# Problems in Binder Design: A Nanobody Against an OmpR/PhoB-Type Domain

The target is an OmpR/PhoB-type domain-containing protein from an Acidobacteriota bacterium, and the binder is a nanobody.

Target sequence: MLARIRAALRRSPSSAVSSLRTFASPDLEIDFETRKVRAGTKNVRLTPKEFELLRYLVSQPGKPVPHRELLQAVWGPDYGDQTDYLRVFITHLRKKIEPNPAKPQYILTDPWVGYRFAGSTG

Starting nanobody, the first parent sequence: QVQLVQSGGGLVQAGGSLRLSCAASVRISSLYSMGWYRQAPGKQRELVADIVTGEPIIYADSGKGRFTISRDNAKNTVYLQMNRLKPEDTAVYYCHALGADDPRLFAWGQGTQVTVSS

Predicted starting complex, target first:
């Protein structure tokens, strides 16, 4: 079992700051409230669109997200068929967060459909 | 809206070198990235190299150490220098341009064949 999104936290008895929503695994940590990302041992800086794309994928773990849905969710409702733009953008994102961008383990391609964030596995 | 014109491919023996060029119709300093992909027959188009504004240059493992991407802003041109070519580098090479926040600002060049004979 890799990781899970932390919703909670608890309300946190001790925290004056709201509970943070996070994703955490050995090689990738994402704090969705502060927008901080750590890949391996490095803090990485994502552009706003890169972060929003990552957030959208992580919010639907294990599910293929169609190209059109990703384009609309991140760039807006007037888009949907710009799949080559998305492909190159995903390549940039993988370079920043994957331990091996050539053999990704977090952002997976589903041919003809779109992309998927690797969900929890046993 | 962005037009990309490529040149420089051809046939070369293994161990040889080629330089590919990609000239853009807009100022390349205004683009978020420009780079090169390639596609061998029956295979997916794959990354070769990409210059991304504000980031380190991206190189795919397949050409790392042998290929160098560069740009000349005055000529609005991006280059791919390919050294020590192997038969496995045979493919159609495509340059691309990508605008910052508008998915409509994307283009491929027309493609250029690189053939590396053994």
């Amino acid at each position: 079992m890799l990781a899970r999104i932390r919703a909670a936290l608890r309300r946190s008895p001790s925290s004056a700051v709201s509970s943070l929503r996070t994703f955490a695994s050995p090689d990738l940590e994402i704090d969705f409230e502060t927008r901080k990302v750590r890949a391996g041992t490095k803090n990485v800086r994502l552009t706003p669109k890169e972060f929003e794309l990552l957030r959208y994928l992580v919010s639907q773990p294990g599910k293929p997200v169609p190209h059109r849905e990703l384009l609309q969710a991140v760039w807006g409702p007037d888009y949907g068929d710009q799949t080559d733009y998305l492909r190159v953008f995903i390549t940039h994102l993988r370079k920043k967060i994957e331990p091996n961008p050539a053999k990704p383990q977090y952002i997976l391609t589903d041919p003809w459909v779109g992309y998927r964030f690797a969900g929890s596995t046993g | 809206q962005v037009q990309l014109v490529q040149s420089g491919g051809g046939l070369v023996q293994a161990g040889g070198s080629l330089r590919l060029s990609c000239a853009a119709s807009v100022r390349i300093s205004s683009l978020y990235s420009m780079g090169w992909y390639r596609q061998a027959p029956g295979k997916q188009r794959e990354l070769v190299a990409d210059i991304v504004t504000g980031e380190p240059i991206i190189y795919a493992d397949s050409g790392k150490g042998r290929f160098t991407i560069s740009r000349d802003n005055a000529k609005n041109t991006v280059y791919l220098q390919m050294n020590r070519l192997k038969p496995e580098d045979t493919a159609v090479y495509y340059c691309h341009a990508l605008g910052a926040d508008d998915p409509r600002l994307f283009a491929w060049g027309q493609g250029t064949q690189v053939t590396v004979s053994s």

Every structure here is modelled, and every verdict on binding comes from a computed score of the predicted interface, not from an experiment. Residues are numbered sequentially along each chain.

## 1. Ser33Asn and Pro103Val

Is binding to the target enhanced by a mutant that carries Ser33Asn in CDR1 and Pro103Val in CDR3?

Result: No, it is predicted to be diminished, and by a wide margin. The parent sequence stays as it was. In the parent, the binder's Ser33 only grazes the target's Val88 and His92, while Pro103 sits among the target's Leu71, Trp75, Tyr79, Gln82 and Tyr85. The model cannot place either new side chain with confidence, so the cause stays open. Pro103 has far more contact to lose, and valine, though also nonpolar, lacks proline's compact ring; that may matter here.

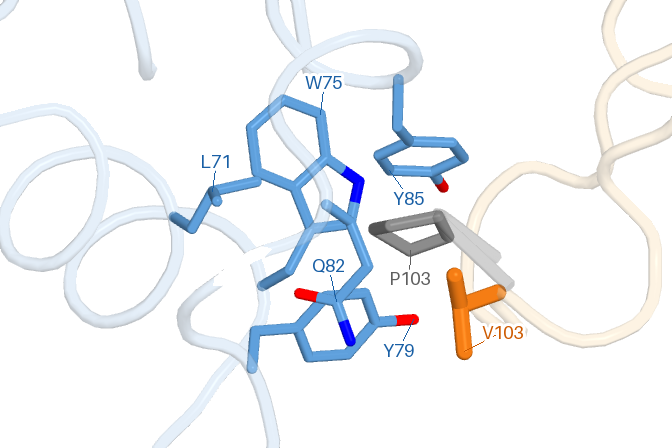
Close-up of Pro103Val, with the old side chain in gray, the new one in orange and the target's Leu71, Trp75, Tyr79, Gln82 and Tyr85 in blue. In every panel, a dashed line is a polar contact in that particular model; a bond that most other predictions lack is treated as absent in the text.

## 2. Asp102Asn and Arg104Ala

After Asp102Asn and Arg104Ala, two swaps in CDR3, how well does this binder bind?

Result: Probably much less well than before, so neither swap is kept. Asp102 of the parent sequence hydrogen-bonds to the target's Tyr79, and Arg104 packs against the same tyrosine. In the mutant, Asn102 merely grazes the target's Tyr85, and Ala104 has no lasting contact. Pro103, between them, also loses its packing on the target's Trp75 and Gln82, and Tyr37 loses a hydrogen bond to Thr91. Alanine is probably too short to replace arginine's reach, but the two swaps cannot be scored apart.

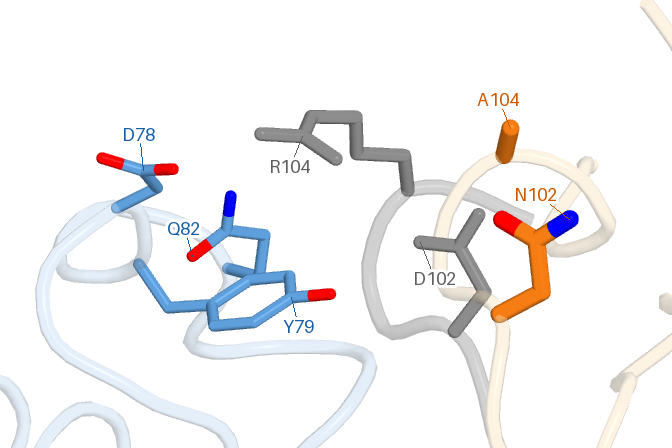
Close-up of Arg104Ala and Asp102Asn, with the target's Asp78, Tyr79 and Gln82.

## 3. Ser33Arg and Leu105Ala

What do Ser33Arg in CDR1 and Leu105Ala in CDR3 do to the binder's affinity for the target?

Result: They are predicted to lower it sharply, and the parent sequence is unchanged. Both original residues are marginal: Ser33 lightly touches the target's Val88 and His92, and Leu105 lightly touches Tyr85. Neither replacement can be placed confidently, so the contacts do not explain so large a drop. One possibility is that arginine brings too much bulk and charge to a spot where a small serine fits.

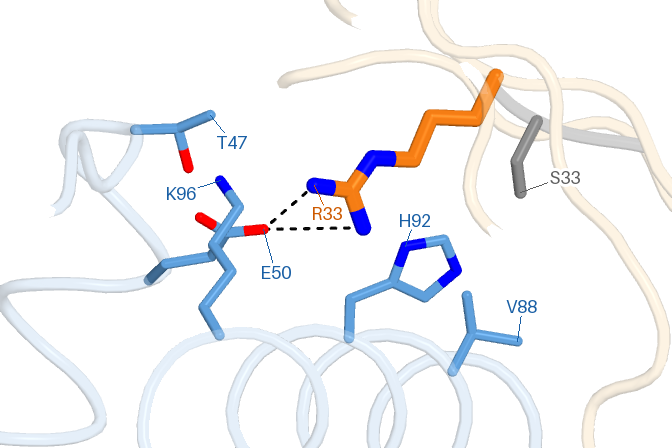
Close-up of Ser33Arg, with the target's Thr47, Glu50, Val88, His92 and Lys96.

## 4. Glu55Phe and Pro103Phe

How should a mutant with Glu55Phe in CDR2 and Pro103Phe in CDR3 be ranked against the parent sequence in binding the target?

Result: Far below it, according to the prediction, so the parent stands. Glu55 forms a salt bridge with the target's Lys96 and packs against it. Pro103 fills the site made by the target's Leu71, Trp75, Tyr79, Gln82 and Tyr85. The model gives no trustworthy position for either phenylalanine. What is certain is that phenylalanine has no charge to offer Lys96; the larger ring at 103 may also fit poorly, though the pair hides each swap's share.

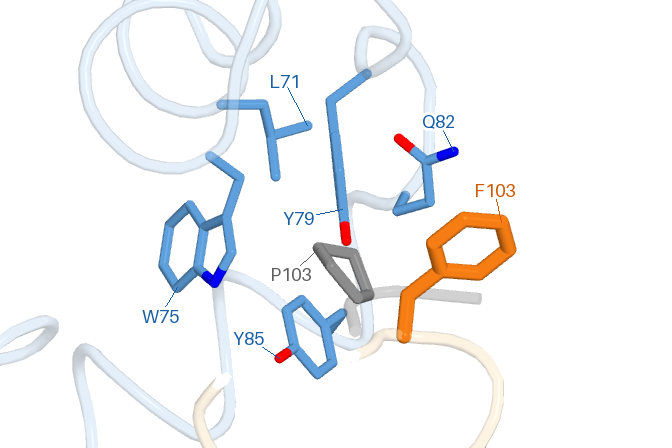
Close-up of Pro103Phe, with the target's Leu71, Trp75, Tyr79, Gln82 and Tyr85.

## 5. Asp102Tyr and Pro103Met

Is a mutant with Asp102Tyr and Pro103Met, neighbors in CDR3, worth synthesizing if the goal is a stronger predicted hold on the target?

Result: No, it is predicted to bind much less well, and the parent sequence is retained. Tyr102 finds no steady partner on the target, so the hydrogen bond from Asp102 to Tyr79 is gone. Met103 keeps only a light touch on Tyr79 out of proline's five contacts. Nearby, Arg104 leaves Tyr79, and Phe106 leaves the target's Asp84 and Val88. The binder's Arg45 gains a salt bridge with Asp84, but this seems too little to offset the losses. Flexible methionine is perhaps a weaker filler here than rigid proline.

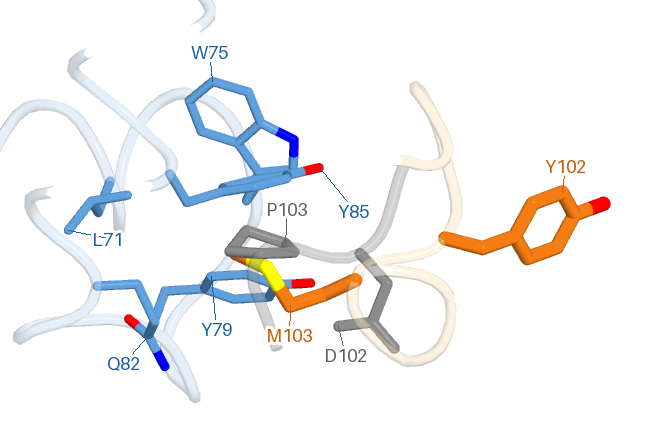
Close-up of Pro103Met and Asp102Tyr, with the target's Leu71, Trp75, Tyr79, Gln82 and Tyr85.

## 6. Arg104Trp and Phe106Arg

Could Arg104Trp and Phe106Arg, both in CDR3, cost the binder some of its grip on the target?

Result: Yes, the predicted grip loosens greatly, and the swaps are dropped. In the parent sequence, Arg104 packs on the target's Tyr79, while Phe106 lies against Asp84, Tyr85 and Val88. Neither new side chain has a dependable position in the model. Arginine could in principle attract the negative Asp84, but it gives up the aromatic, nonpolar surface that suits Tyr85 and Val88, which may be the greater loss.

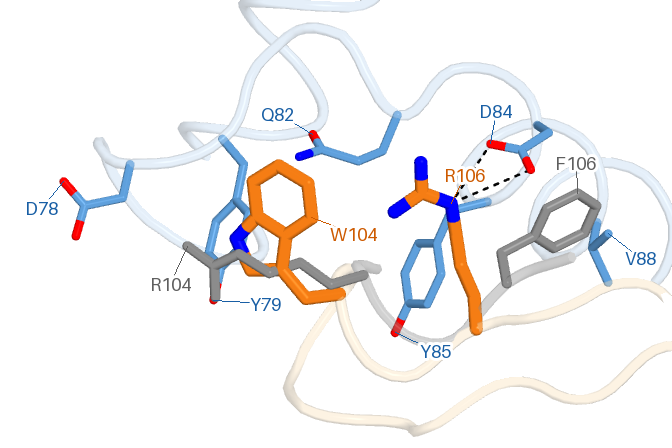
Close-up of Phe106Arg and Arg104Trp, with the target's Asp78, Tyr79, Gln82, Asp84, Tyr85 and Val88.

## 7. Leu98Met and Ala100Glu

Is binding to the target enhanced by the mutant with Leu98Met and Ala100Glu in CDR3?

Result: Yes, it is predicted to be plainly enhanced. Both swaps are carried forward, and this mutant becomes the parent sequence. Leu98 packs on the target's Tyr85 and Val88; Met98 keeps both and adds Phe89. Position 100 holds its hydrogen bond to Tyr85 through the binder's backbone, so that link survives the change of side chain. One blemish appears: the binder's Glu55 now lies near the target's Glu50, a like charge. Methionine's longer nonpolar chain plausibly helps, but glutamate's share is unknown.

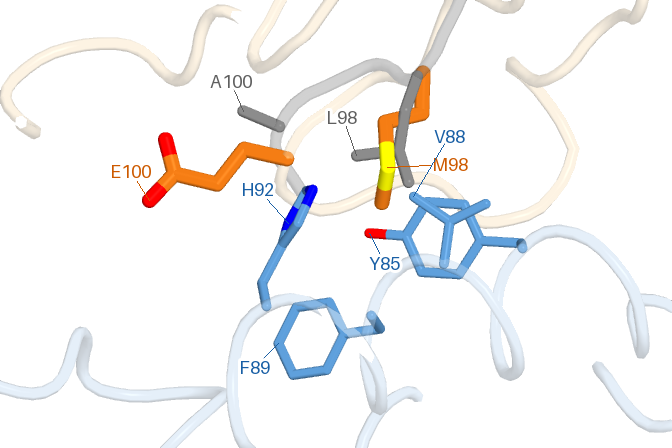
Close-up of Leu98Met and Ala100Glu, with the target's Tyr85, Val88, Phe89 and His92.

## 8. His96Phe and Met98Trp

After His96Phe and Met98Trp, which enlarge two CDR3 side chains, how well does this binder bind?

Result: Probably far less well than before, so the parent sequence keeps His96 and Met98. Locally the contacts look healthy: Phe96 still packs on the target's Val88, and Trp98 holds Tyr85, Val88 and Phe89 while adding His92. The damage shows elsewhere. Glu55 loses its salt bridge with the target's Lys96, and Pro103 no longer packs on Leu71. The added bulk may disturb how the rest of the binder settles, a reminder that more contact at one position does not ensure a better interface.

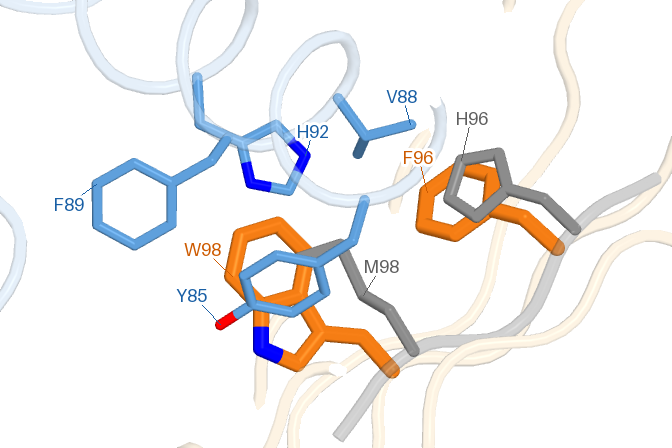
Close-up of Met98Trp and His96Phe, with the target's Tyr85, Val88, Phe89 and His92.

## 9. Val52Tyr and Phe106Trp

What do Val52Tyr in CDR2 and Phe106Trp in CDR3 do to the binder's affinity for the target?

Result: They are predicted to lower it strongly, and neither is adopted. Tyr52 extends valine's contact with the target's His92 to include Lys96, and Tyr32 gains contacts with Glu50, Phe89 and His92. Against that, Trp106 packs only on Asp84, where Phe106 also covers Tyr85 and Val88. Tyr37 loses its packing on Val88 and its hydrogen bond to Thr91. Tryptophan is aromatic too, so its larger size, rather than its chemistry, may be what fails to suit this site.

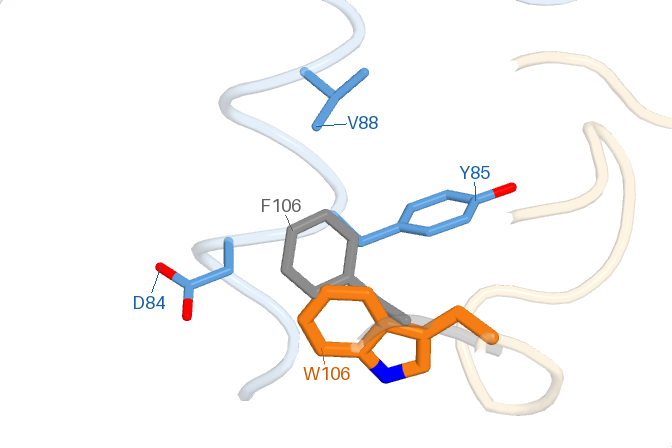
Close-up of Phe106Trp, with the target's Asp84, Tyr85 and Val88.

## 10. Ser33Pro and Glu100Ile

How should the mutant with Ser33Pro in CDR1 and Glu100Ile in CDR3 be ranked against the parent sequence in binding the target?

Result: Below it, by a plain margin in the prediction, so the parent is unchanged. Pro33 loses serine's faint contact with the target's His92. Ile100 keeps the backbone hydrogen bond to Tyr85, as expected for a link that does not use the side chain. Elsewhere, Val52 comes off His92 and Tyr37 loses its hydrogen bond to Thr91, while Asp61 gains a salt bridge with the target's Lys95. Replacing charged glutamate with a nonpolar residue may hurt, but no lost contact of its side chain shows this.

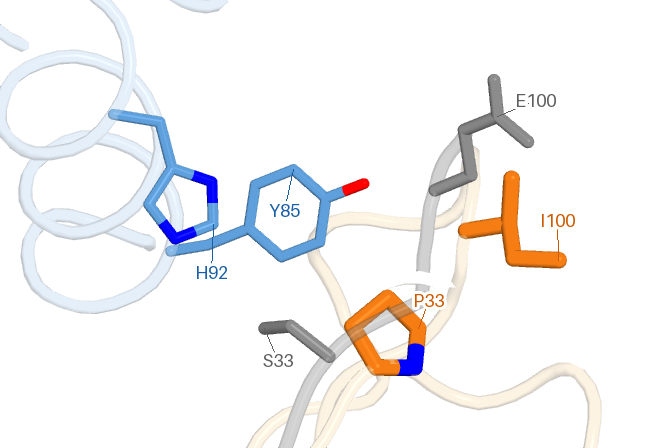
Close-up of Glu100Ile and Ser33Pro, with the target's Tyr85 and His92.

## 11. Val52Ile and Met98Leu

Is the mutant with Val52Ile in CDR2 and Met98Leu in CDR3 worth synthesizing if the goal is a stronger predicted hold on the target?

Result: No, it is predicted to bind less well, and the parent sequence stays. The contacts hardly say why. Ile52 still packs on the target's His92, and Leu98 still meets Tyr85, Val88 and Phe89. Glu100 even gains a hydrogen bond and packing with the target's Thr47, though Pro103 loses Leu71. The result agrees with methionine being the better residue at 98, perhaps because its chain is more flexible, but Val52Ile changes at the same time.

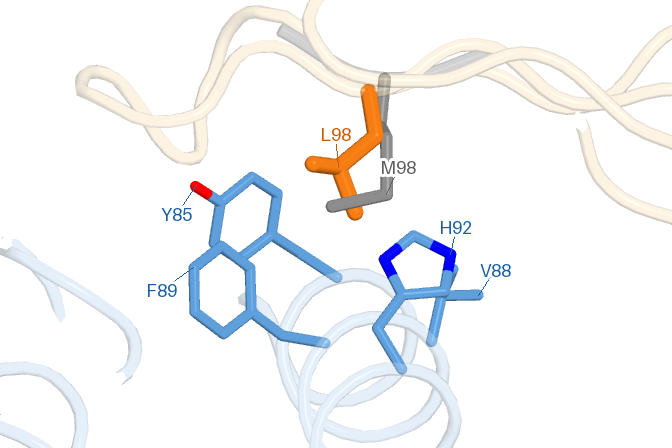
Close-up of Met98Leu, with the target's Tyr85, Val88, Phe89 and His92.

## 12. Val52Trp and Leu105Tyr

Could Val52Trp in CDR2 and Leu105Tyr in CDR3 cost the binder some of its grip on the target?

Result: No, the predicted grip plainly tightens. Both swaps are carried forward, giving a new parent sequence with Trp52, Met98, Glu100 and Tyr105. Val52 packs only on the target's His92; Trp52 covers His92, Lys95 and Lys96. Tyr105 grazes Tyr85 much as leucine did. Tyr32 now packs on His92, Tyr37 on Arg87 and Gln44 on Trp112, while Gly99 loses a backbone hydrogen bond to Tyr85. Tryptophan's broad aromatic surface is a likely source of the gain, though this pair alone does not prove it.

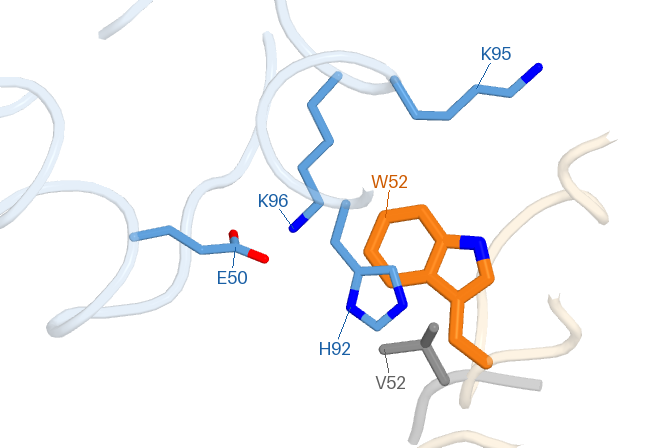
Close-up of Val52Trp, with the target's Glu50, His92, Lys95 and Lys96.

## 13. Trp52Tyr and Gly99Glu

Is binding to the target enhanced by the mutant with Trp52Tyr in CDR2 and Gly99Glu in CDR3?

Result: No, it is predicted to be diminished, by a plain margin, and the parent sequence keeps Trp52 and Gly99. Tyr52 still packs on the target's His92 and Lys96 but gives up Lys95. Glu99 restores a backbone hydrogen bond to Tyr85, and Tyr32 gains Glu50 and Phe89. Those gains do not rescue the score: Gln44 loses Trp112 and Met98 loses His92. Tyrosine's smaller aromatic surface fits the loss at 52, but Gly99Glu may contribute.

## 14. Ile57Pro and Tyr105Ile

After Ile57Pro in CDR2 and Tyr105Ile in CDR3, how well does this binder bind?

Result: Probably about as well as before; with no gain to bank, the parent sequence is kept. Ile57 only brushes the target's Lys95, and Pro57 lets go of it. Ile105 touches Tyr85 as lightly as tyrosine does. Other contacts trade places: Tyr32 gains Glu50 and Phe89 and Gly99 gains a backbone hydrogen bond to Tyr85, while Tyr37 loses Arg87, Gln44 loses Trp112 and Leu47 loses Thr91. Side chains with so little contact are probably tolerant of change, and Tyr105 looks less than essential.

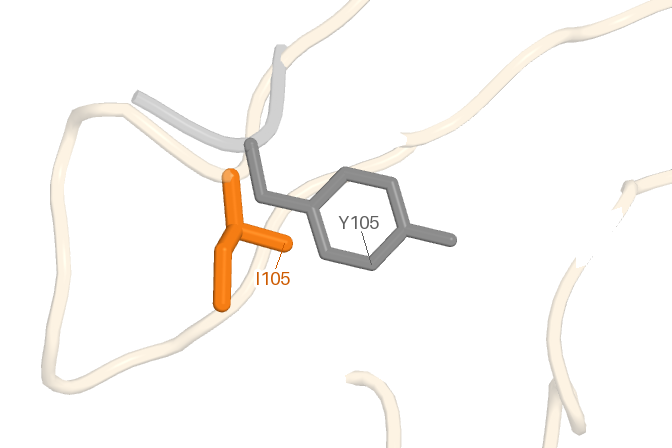
Close-up of Tyr105Ile, where no target residue is close enough to be drawn.

## 15. Asp101Thr and Phe106Asp

What do Asp101Thr and Phe106Asp, both in CDR3, do to the binder's affinity for the target?

Result: They are predicted to lower it drastically, and the parent sequence is unchanged. Thr101 keeps aspartate's light touches on the target's Lys49, Trp75 and Tyr85. Asp106, however, only grazes Tyr85, where Phe106 packs on Asp84, Tyr85 and Val88. The whole binder shifts in the model, and Tyr37 loses Arg87 and its hydrogen bond to Thr91. A negative side chain facing the target's negative Asp84, in place of an aromatic one, is a reasonable suspect.

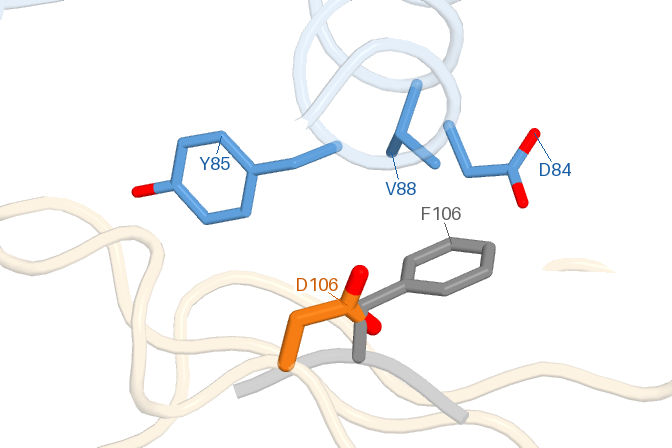
Close-up of Phe106Asp, with the target's Asp84, Tyr85 and Val88.

## 16. Glu55Asn and Pro103Ala

How should the mutant with Glu55Asn in CDR2 and Pro103Ala in CDR3 be ranked against the parent sequence in binding the target?

Result: Far below it in the prediction, so both original residues stay. Asn55 carries no charge, and the salt bridge to the target's Lys96 shrinks to a light touch. Ala103 still packs on Tyr79 and Tyr85 but loses Leu71, Trp75 and Gln82. Asp101 gains hydrogen bonds to Thr47 and to the backbone of Lys49, yet Glu100 loses its backbone bond to Tyr85. Lost charge at 55 and lost size at 103 both fit the result, and the pair cannot divide the blame.

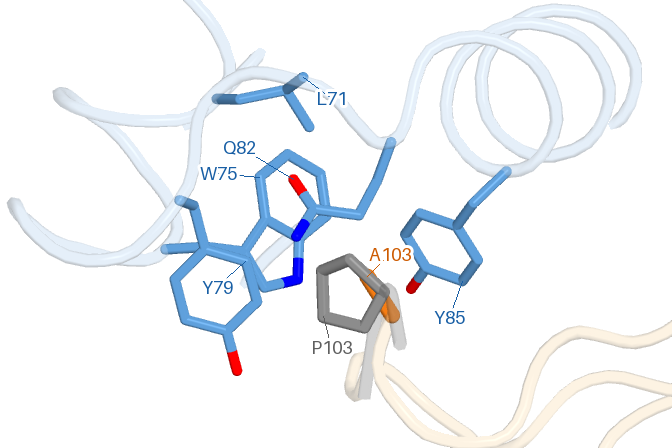
Close-up of Pro103Ala, with the target's Leu71, Trp75, Tyr79, Gln82 and Tyr85.

## 17. Ile58Phe and Glu100Leu

Is the mutant with Ile58Phe in CDR2 and Glu100Leu in CDR3 worth synthesizing if the goal is a stronger predicted hold on the target?

Result: No, it is predicted to bind less well, by a plain margin, and neither swap is kept. Ile58 packs on the target's His92 and Lys95; Phe58, though larger, holds only Lys95. Leu100 keeps the backbone hydrogen bond to Tyr85. At the framework edge, Tyr37 loses Arg87, Gln44 loses Trp112 and Leu47 loses Thr91. Phenylalanine's size may suit the space at 58 less well, but the loss of glutamate's charge at 100 is an equal candidate.

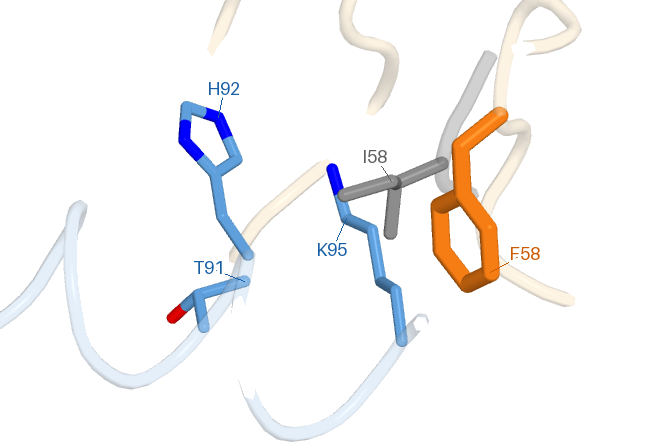
Close-up of Ile58Phe, with the target's Thr91, His92 and Lys95.

## 18. Ser33Tyr and Pro103Met

Could Ser33Tyr in CDR1 and Pro103Met in CDR3 cost the binder some of its grip on the target?

Result: Yes, the predicted grip loosens severely, and the parent sequence is retained. Met103 does fairly well on paper, still packing on the target's Trp75, Tyr79, Gln82 and Tyr85 and missing only Leu71. Tyr33 adds nothing, grazing Val88 alone. The clearest loss is at Tyr37, which gives up Arg87, Val88 and its hydrogen bond to Thr91. The bulk of Tyr33 may be behind that, but the model does not settle it.

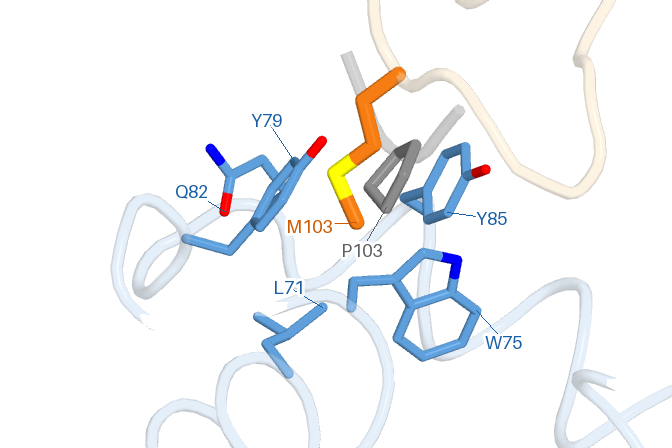
Close-up of Pro103Met, with the target's Leu71, Trp75, Tyr79, Gln82 and Tyr85.

## 19. Asp102Tyr and Pro103Arg

Is binding to the target enhanced by the mutant with Asp102Tyr and Pro103Arg in CDR3?

Result: No, it is predicted to be much diminished, and the parent sequence stands. In that parent, Asp102 lightly touches the target's Tyr79 and Tyr85, and Pro103 packs on Leu71, Trp75, Tyr79, Gln82 and Tyr85. Neither replacement can be located reliably, so there are no new contacts to interpret. A long, charged arginine is probably a poor match for a site lined mostly by nonpolar and aromatic residues.

## The best sequence

The best design is mutant 12, which carries Val52Trp, Leu98Met, Ala100Glu and Leu105Tyr. It is predicted to bind far better than the starting nanobody, and its modelled interface is confident.

Final sequence: QVQLVQSGGGLVQAGGSLRLSCAASVRISSLYSMGWYRQAPGKQRELVADIWTGEPIIYADSGKGRFTISRDNAKNTVYLQMNRLKPEDTAVYYCHAMGEDDPRYFAWGQGTQVTVSS

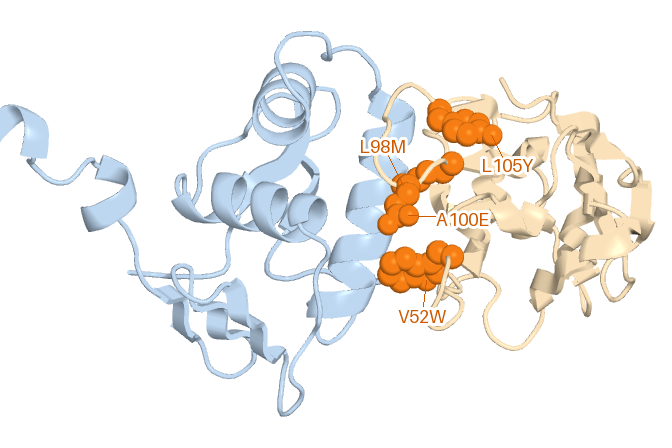
The whole final complex, with the target in pale blue, the binder in pale orange and the side chains that differ from the start as orange spheres.

## What this target wants from a binder

The predictions favor a CDR3 that keeps Pro103 and Phe106. Proline, compact and nonpolar, suits the site formed by the target's Leu71, Trp75, Tyr79, Gln82 and Tyr85; valine, phenylalanine, methionine, alanine and arginine all come with large predicted losses. Phe106 suits Asp84, Tyr85 and Val88; arginine, tryptophan and aspartate all fare far worse. Each of these swaps had a partner, so the pattern is strong but not isolated.

At 98, a flexible nonpolar methionine is favored over leucine, and tryptophan looks too large. At 52, a broad aromatic side chain seems best: tryptophan spans the target's His92, Lys95 and Lys96, while the tyrosine and isoleucine mutants score lower. Glu55 is best kept negative to pair with Lys96. Glu100 is also worth keeping, though its backbone bond to Tyr85 persists with isoleucine or leucine, so its benefit is unexplained.

Asp102 and Arg104, which meet Tyr79, are safer left alone, as is a small serine at 33, where asparagine, arginine, proline and tyrosine all sit in losing mutants. Positions 57 and 105 appear more forgiving, since changing both together leaves the prediction level, though alanine at 105 sits in a mutant that falls far behind.

What to avoid, then, is charge or excess bulk where the nonpolar CDR3 contacts lie, loss of the negative charge facing Lys96, and trust in contact counts alone: several mutants gain contacts and are still predicted to bind less well.